The starting design is a 67-residue minibinder that lays two helices against a largely helical face of its target, a DUF4209 domain-containing protein from Bacillales. The structures and binding effects described here are all computational predictions, not measurements.

Target sequence: MSAKNKPFVELGIKKFFDGDYVSSIHILVPQFESTLRRMFAAAGYATTSIKKSTAQHEETFNEFLNRDDIKEALGERIHKLIQMVMVDQMGINLRNKVAHGLIAFEQCTKGLNLLVIYLFLS

Starting design: NDPDGPGSPNGRYRRELLAFLKDIQPDIERKYQAAKAAGPKSDDDAAYLDLLRRLRVETAKAIAALQ

Here is the predicted structure of the unmutated complex.
Amino acid sequence: MSAKNKPFVELGIKKFFDGDYVSSIHILVPQFESTLRRMFAAAGYATTSIKKSTAQHEETFNEFLNRDDIKEALGERIHKLIQMVMVDQMGINLRNKVAHGLIAFEQCTKGLNLLVIYLFLS
Amino acid sequence: NDPDGPGSPNGRYRRELLAFLKDIQPDIERKYQAAKAAGPKSDDDAAYLDLLRRLRVETAKAIAALQ
Repeated sequence: MSAKNKPFVELGIKKFFDGDYVSSIHILVPQFESTLRRMFAAAGYATTSIKKSTAQHEETFNEFLNRDDIKEALGERIHKLIQMVMVDQMGINLRNKVAHGLIAFEQCTKGLNLLVIYLFLS
Repeated sequence: NDPDGPGSPNGRYRRELLAFLKDIQPDIERKYQAAKAAGPKSDDDAAYLDLLRRLRVETAKAIAALQ
């Protein structure tokens, strides 16, 4: 995990164990996207997960996850889990809902946070 | 703000969340047992083991609460 992500991820996990699931989810969801994009950029994949916005349109997270090379790299199980948690209808656009402040307060649950934390471990 | 009734949007959300937690629980347990068996060799290893230990407990609690 990038040194730039680590302090935020540690704080999010601390908030989770403190029972502050609202704070935890709002930290961890954006940090997961950033961590994943940096991981693939470091592995040499052609992606916009690096913080550049001047030369090309930055891919949405959904677009990033739907690339065939990203799907192959993640493997079917992990790719499907990321899709289902972050962009699928059960946690519908969890990434986008968190980014735009649209996630419902009651959706910021322990269970949802556990899924996101698991994705970091996977 | 929906009630927890089974057919409501919140009830469907709870059931699907439960299914996901049940799906990941065996892998959390596997990772925990592997890390425990290996033993921590650094502060980072010890933190990882502690994280897995606490997560396996919280996952079990979350599953029980959602059933």

The binder's first helix sets Leu17, Phe20, Leu21, Ile24 and Ile28 along a mostly hydrophobic strip that includes the target's Leu115 and Tyr118. Its second helix covers the target's Phe16, Phe17 and Lys110. Each mutant is built on the best design so far, called the reference, and compared with it.

Problem: What do Asp23Lys, Ile24Tyr and Lys31Gln do together? Asp23 forms a salt bridge with target Arg77, Ile24 packs against target Leu115 and Tyr118, and Lys31 only grazes the target.

Solution: The trio is expected to hurt binding badly, and no reliable pose emerges. A lysine facing arginine or a bulky ring at 24 could be responsible, but the effects cannot be separated.

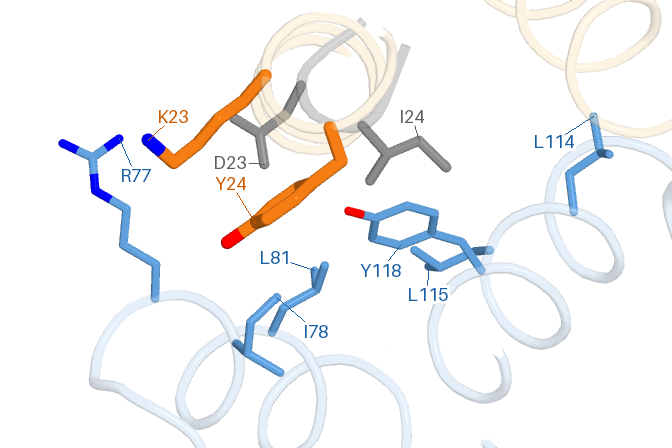
Ile24Tyr and Asp23Lys near target Arg77, Leu115 and Tyr118, with old side chains gray, new ones orange and target residues blue. These views use one predicted model apiece and draw its polar contacts as dashes; the text counts only contacts that most of the models share.

Problem: How does Glu58Leu fare? The binder's glutamate rests on target Phe16, Lys110 and Leu114 and pairs its charge with that lysine.

Solution: A large loss is expected, with the binder's placement left uncertain. Leucine keeps a greasy surface but offers the lysine no polar partner, which probably matters.

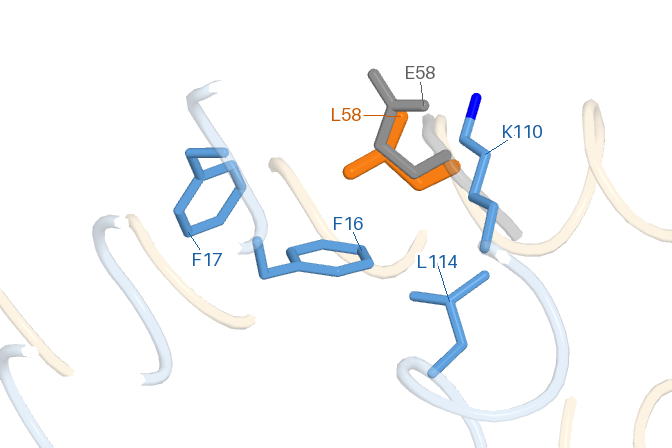
Glu58Leu beside target Phe16, Lys110 and Leu114.

Problem: What about Asn1Ser with Asp23Thr? Asn1 sits in a loop without lasting target contact, while Asp23 bridges to target Arg77.

Solution: This pair is expected to hurt. Ser1 also stays clear, and neutral Thr23 hardly reaches the arginine, so the lost salt bridge is the likelier cause.

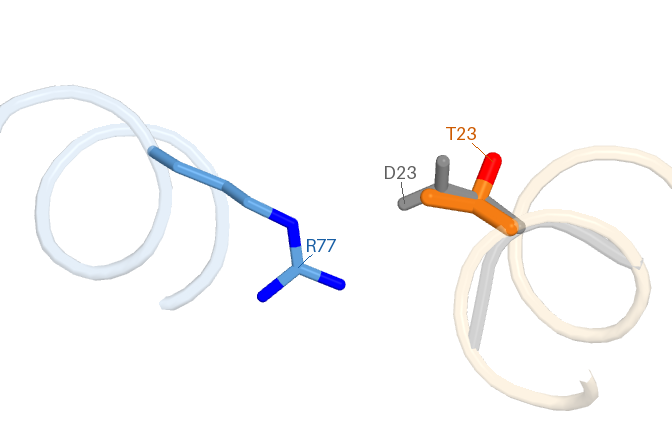
Asp23Thr beside target Arg77.

Problem: What happens with Glu58Gln, at the glutamate that pairs with target Lys110 and touches target Phe16 and Leu114?

Solution: Predicted binding is essentially unchanged, and the reference stays. Gln58 packs on target Phe16 and Lys110 and hydrogen bonds to the lysine. Set beside the leucine result, this suggests that a polar partner matters more than a full charge.

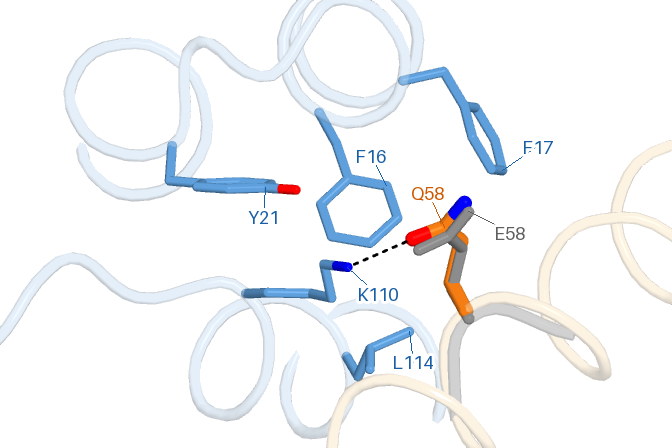
Glu58Gln with target Phe16, Lys110 and Leu114.

Problem: What does Leu17Met do? This first-helix leucine lies against target Gly111 and Leu115.

Solution: It is expected to help, and the mutant becomes the reference. Met17 keeps both contacts and adds target Leu112, perhaps thanks to its longer, flexible chain. Elsewhere, binder Tyr13 hydrogen bonds to target Thr109 and binder Asp44 pairs with target Lys6, so the gain may not be purely local.

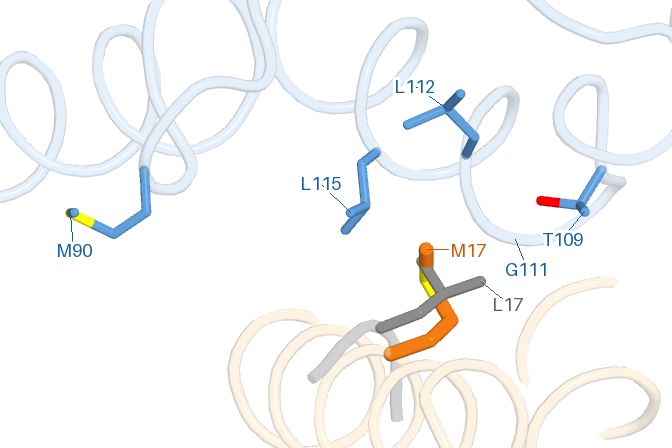
Leu17Met among target Gly111, Leu112 and Leu115.

Problem: How does Arg54Gln compare? The second-helix arginine lies against target Phe17.

Solution: The mutation is expected to hurt considerably. The binder shifts, with Gln54 now touching target Phe16 and Leu114 and hydrogen bonding to target Lys110. Meanwhile, binder Tyr13 loses target Thr109 and binder Met17 loses target Gly111. Arginine's long side chain against the aromatic ring may hold the original alignment.

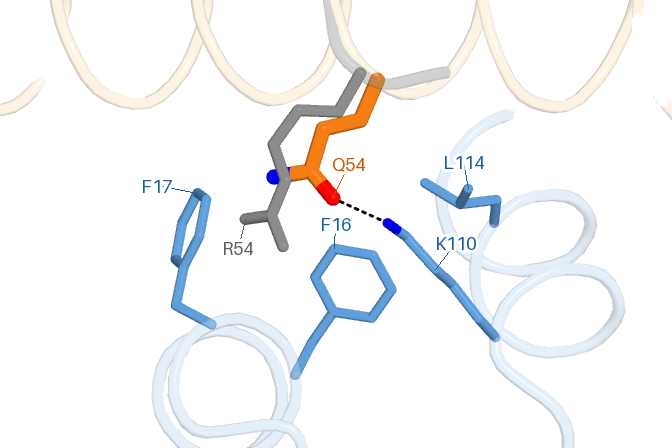
Arg54Gln near target Phe16, Phe17, Lys110 and Leu114, with the old binder laid onto the new pose.

Problem: What follows from Asp27Ala? The aspartate both packs against and hydrogen bonds to target Tyr118.

Solution: Expect it to hurt severely: the model finds no convincing arrangement for the complex. Alanine's side chain cannot hydrogen bond, so the link to the tyrosine appears to be an anchor.

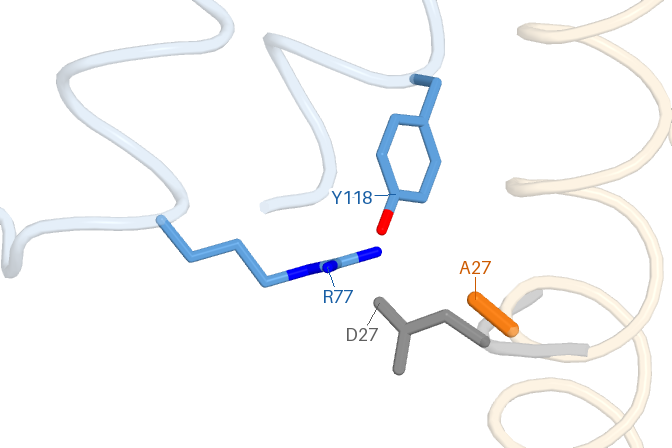
Asp27Ala near target Arg77 and Tyr118.

Problem: And Asp27Glu with Val57Glu? Asp27 holds target Tyr118, whereas Val57 has no consistent target contact.

Solution: These are expected to hurt greatly, again without a dependable pose. Glutamate keeps the charge at 27 but may be too long for the site, although Glu57 could share the blame.

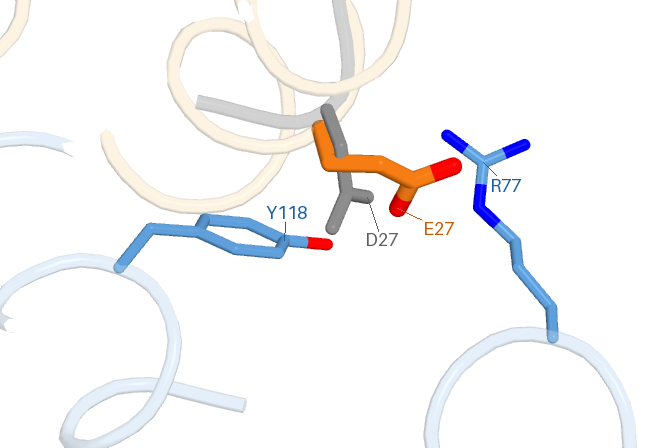
Asp27Glu near target Arg77 and Tyr118.

Problem: What comes of Met17His with Ile24Phe? Met17 touches target Gly111, Leu112 and Leu115, and Ile24 touches target Leu115 and Tyr118.

Solution: Predicted binding suffers heavily, and the docking becomes unreliable. Both mutations put rigid rings where aliphatic chains fitted, and either might crowd the interface.

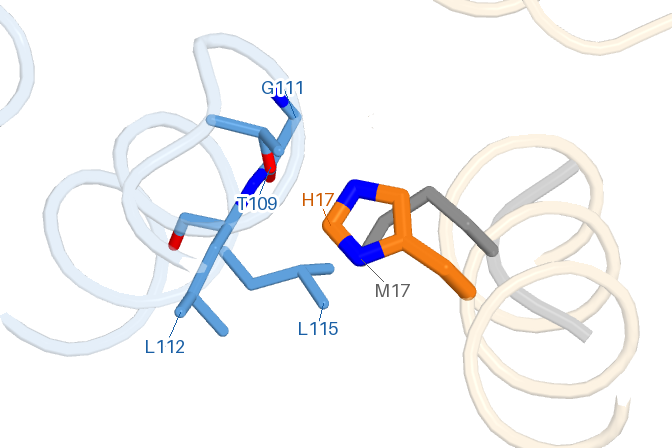
Met17His among target Gly111, Leu112 and Leu115.

Problem: What is the effect of Ile28Phe, where the isoleucine leans on target Tyr118?

Solution: It is expected to hurt. Phe28 still meets the tyrosine, and binder Leu21 even regains a contact with target Gly111, so the contacts do not explain the loss.

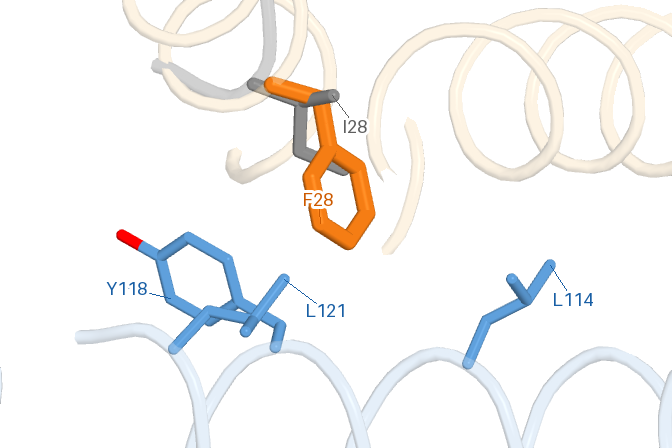
Ile28Phe near target Leu114, Tyr118 and Leu121.

Problem: How do Phe20Pro, Asp27Gly and Glu58Arg play out? Phe20 covers target Leu81, Met84 and Leu115, Asp27 bonds to target Tyr118, and Glu58 pairs with target Lys110.

Solution: The combination is expected to hurt sharply. Pro20 loses target Leu81, Gly27 scarcely meets the tyrosine, and Arg58 gives up the lysine. Proline and glycine also tend to destabilize helices, leaving several plausible causes.

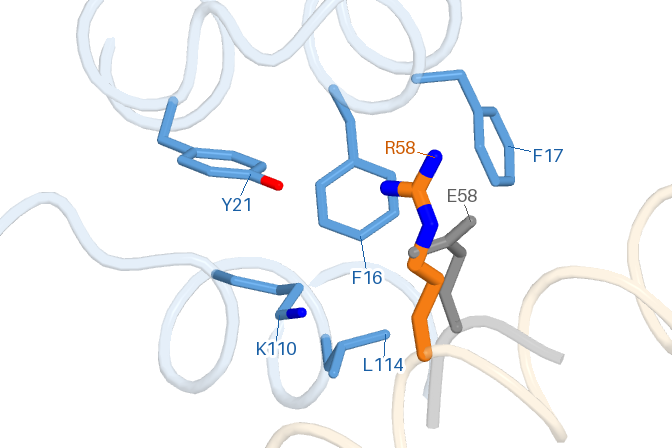
Glu58Arg near target Phe16, Phe17 and Lys110.

Problem: What about Phe20Ile, Ile24Leu and Asp27Glu? In that order, the old residues contact target Leu81, Met84 and Leu115; target Leu115 and Tyr118; and target Tyr118.

Solution: A steep drop is expected, and no trustworthy pose is found. Each swap preserves the general chemistry, which suggests that shape matters somewhere along this stretch.

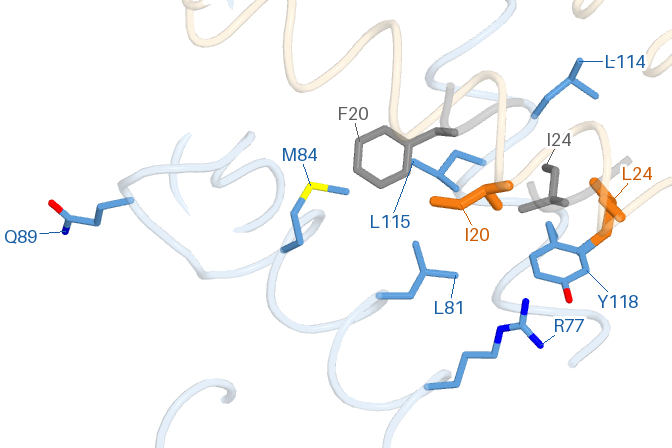
Phe20Ile and Ile24Leu facing target Leu81, Met84, Leu115 and Tyr118.

Problem: What do Leu21Ile and Asp44Ser change? In the reference, Leu21 packs on target Leu114 and Asp44 forms a salt bridge with target Lys6.

Solution: They are expected to hurt a great deal. Ile21 contacts target Gly111 and Leu115 instead, while Ser44 only brushes the lysine. Altered packing, the missing charge pair or both could be at work.

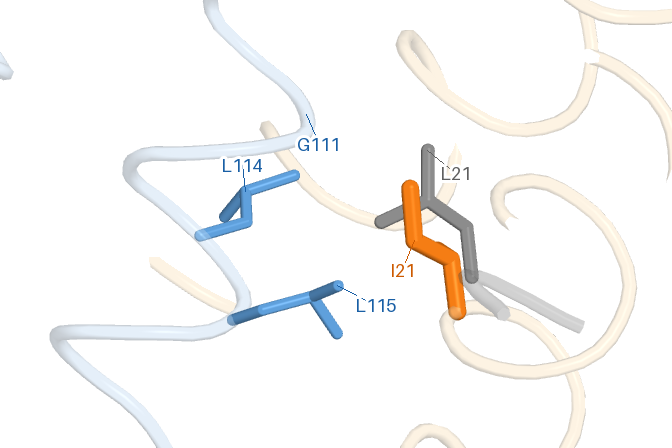
Leu21Ile beside target Gly111, Leu114 and Leu115.

Problem: How do Ile24Val and Leu51Ile fare? Ile24 sits on target Leu115 and Tyr118, and Leu51 on target Ile13 and Phe17.

Solution: The pair is expected to make little difference and is not kept. Val24 retains both partners, while Ile51 trades target Phe17 for target Leu121. Valine branches close to the backbone as isoleucine does, which may preserve the fit.

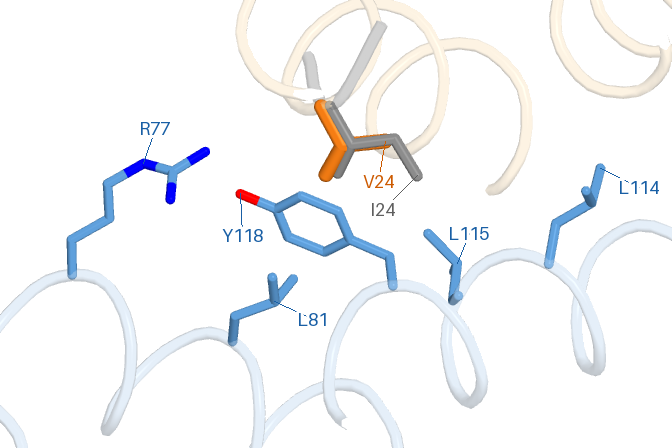
Ile24Val against target Leu115 and Tyr118.

Problem: What results from Asp23Asn with Ile24Ala? Asp23 pairs with target Arg77, and Ile24 spans target Leu115 and Tyr118.

Solution: This mutant is expected to hurt binding substantially. Asn23 makes no lasting contact, and Ala24 reaches only the tyrosine. Losing a charge pair and hydrophobic packing together probably loosens the first helix.

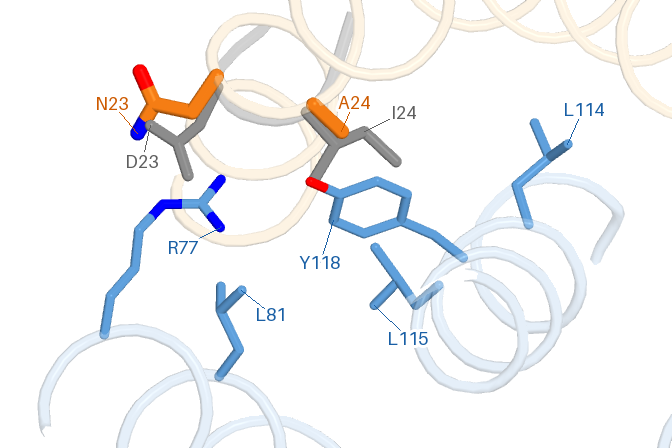
Ile24Ala and Asp23Asn near target Arg77, Leu115 and Tyr118.

Problem: What do Ile28Met, Tyr48Arg and Leu55Ala do together? Ile28 touches target Tyr118, Tyr48 touches target Leu121, and Leu55 touches target Phe17 and Ile117.

Solution: The three are expected to help, and they carry forward as the new reference. Met28 stays on the tyrosine, Arg48 hydrogen bonds to the backbone of target Leu121, and Ala55 makes only faint contact. Binder Lys31, Leu51 and Leu52 gain target Ser122, Ile117 and Leu121, respectively. The helices may settle better around the target's C-terminal end, but no single mutation can take the credit.

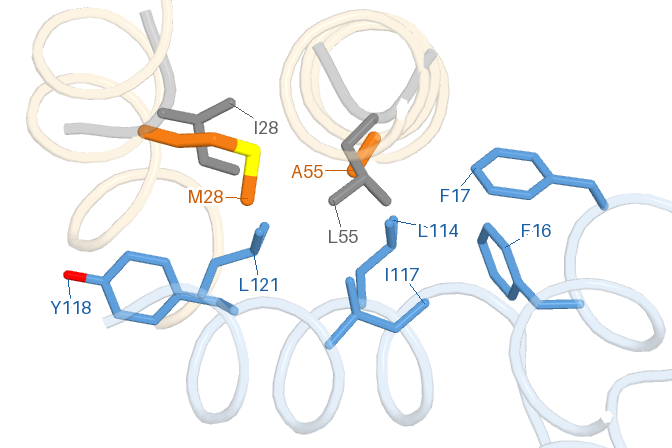
Leu55Ala and Ile28Met near target Phe17, Ile117, Tyr118 and Leu121.

Problem: What does the reversal Met17Leu do now? The methionine contacts target Gly111, Leu112 and Leu115.

Solution: No real change is expected, so the reference keeps methionine. Leu17 lets go of target Leu112, and binder Tyr13 switches from target Thr109 to the backbone of target Gln107. Methionine's earlier advantage seems to depend on the surrounding design.

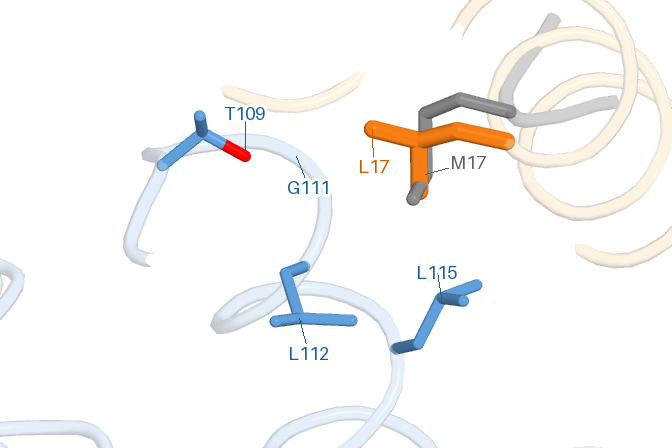
Met17Leu with target Thr109, Gly111, Leu112 and Leu115.

Problem: What if Met17Leu comes with Glu16Lys? Met17 rests on target Gly111, Leu112 and Leu115, while Glu16 has no steady partner.

Solution: This pair is expected to help and becomes the reference. Leu17 behaves as before, and Lys16 hydrogen bonds to the backbone of target Met90 and Gly91. Since Met17Leu alone is neutral, the gain points to the lysine, whose long chain and amino group suit a loop's exposed carbonyls.

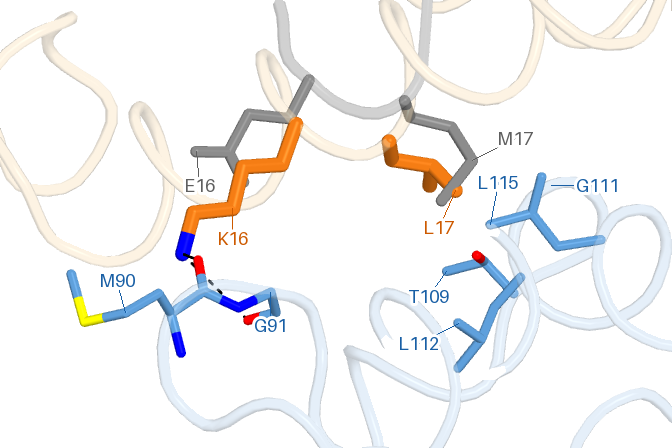
Met17Leu and Glu16Lys near target Met90, Gly91, Gly111 and Leu115.

Problem: How does Ala55Glu turn out? The alanine lightly brushes target Phe17, Leu114 and Ile117.

Solution: It is expected to hurt, and the alanine stays. Glu55 packs on target Leu114, Ile117 and Tyr118 and hydrogen bonds to the tyrosine's backbone, but binder Asp23 loses its salt bridge to target Arg77. Burying a charge among hydrophobic residues probably costs more than the added contacts return.

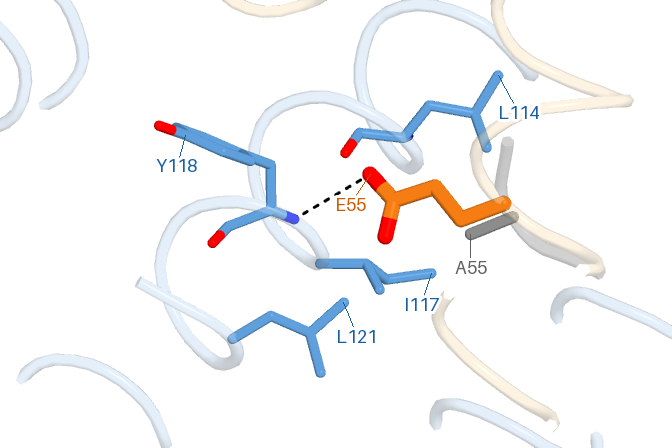
Ala55Glu among target Leu114, Ile117, Tyr118 and Leu121.

The best design overall is the reference formed by Glu16Lys with Met17Leu. With leucine restored at 17, it differs from the start by Glu16Lys, Ile28Met, Tyr48Arg and Leu55Ala. It is predicted to bind far better than the starting design, and its interface is modelled with confidence.

Final design: NDPDGPGSPNGRYRRKLLAFLKDIQPDMERKYQAAKAAGPKSDDDAARLDLLRRARVETAKAIAALQ

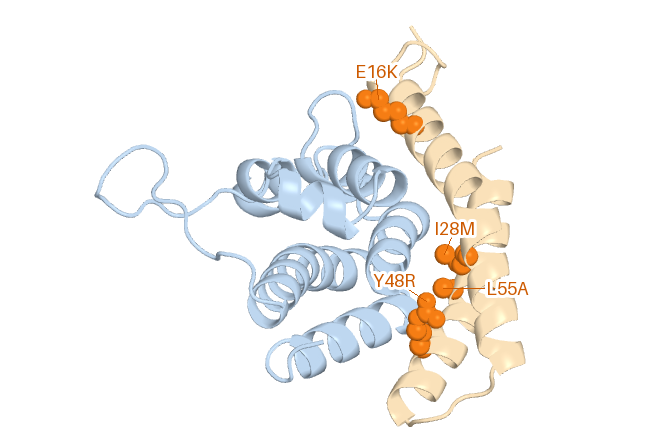
The final complex, with the target pale blue, the binder pale orange and side chains that differ from the start as orange spheres.

For this target, the predictions favor a well-fitted hydrophobic first helix: leucine or methionine at 17, phenylalanine at 20, leucine at 21, isoleucine or valine at 24, and methionine or isoleucine at 28. Together these cover target Leu81, Met84, Gly111, Leu115 and Tyr118. On the second helix, binder Leu51 and Leu52 add packing around target Leu121, and Arg54 lies on target Phe17.

Around that core, the predictions favor specific polar partners: aspartate at 23 for target Arg77, aspartate at 27 for target Tyr118, and glutamate or glutamine at 58 for target Lys110. Lysine at 16 reaches the target's loop backbone, while binder Tyr13, Asp44 and Arg48 engage target Gln107, Lys6 and Leu121, respectively.

They disfavor stripping the polar side chains from 27 or 58, swapping Arg54 for glutamine, and placing phenylalanine at 28 or glutamate at 55. Rings at 17 or 24 and replacements for Phe20 or Asp23 also look risky, though that evidence comes only from combined mutations.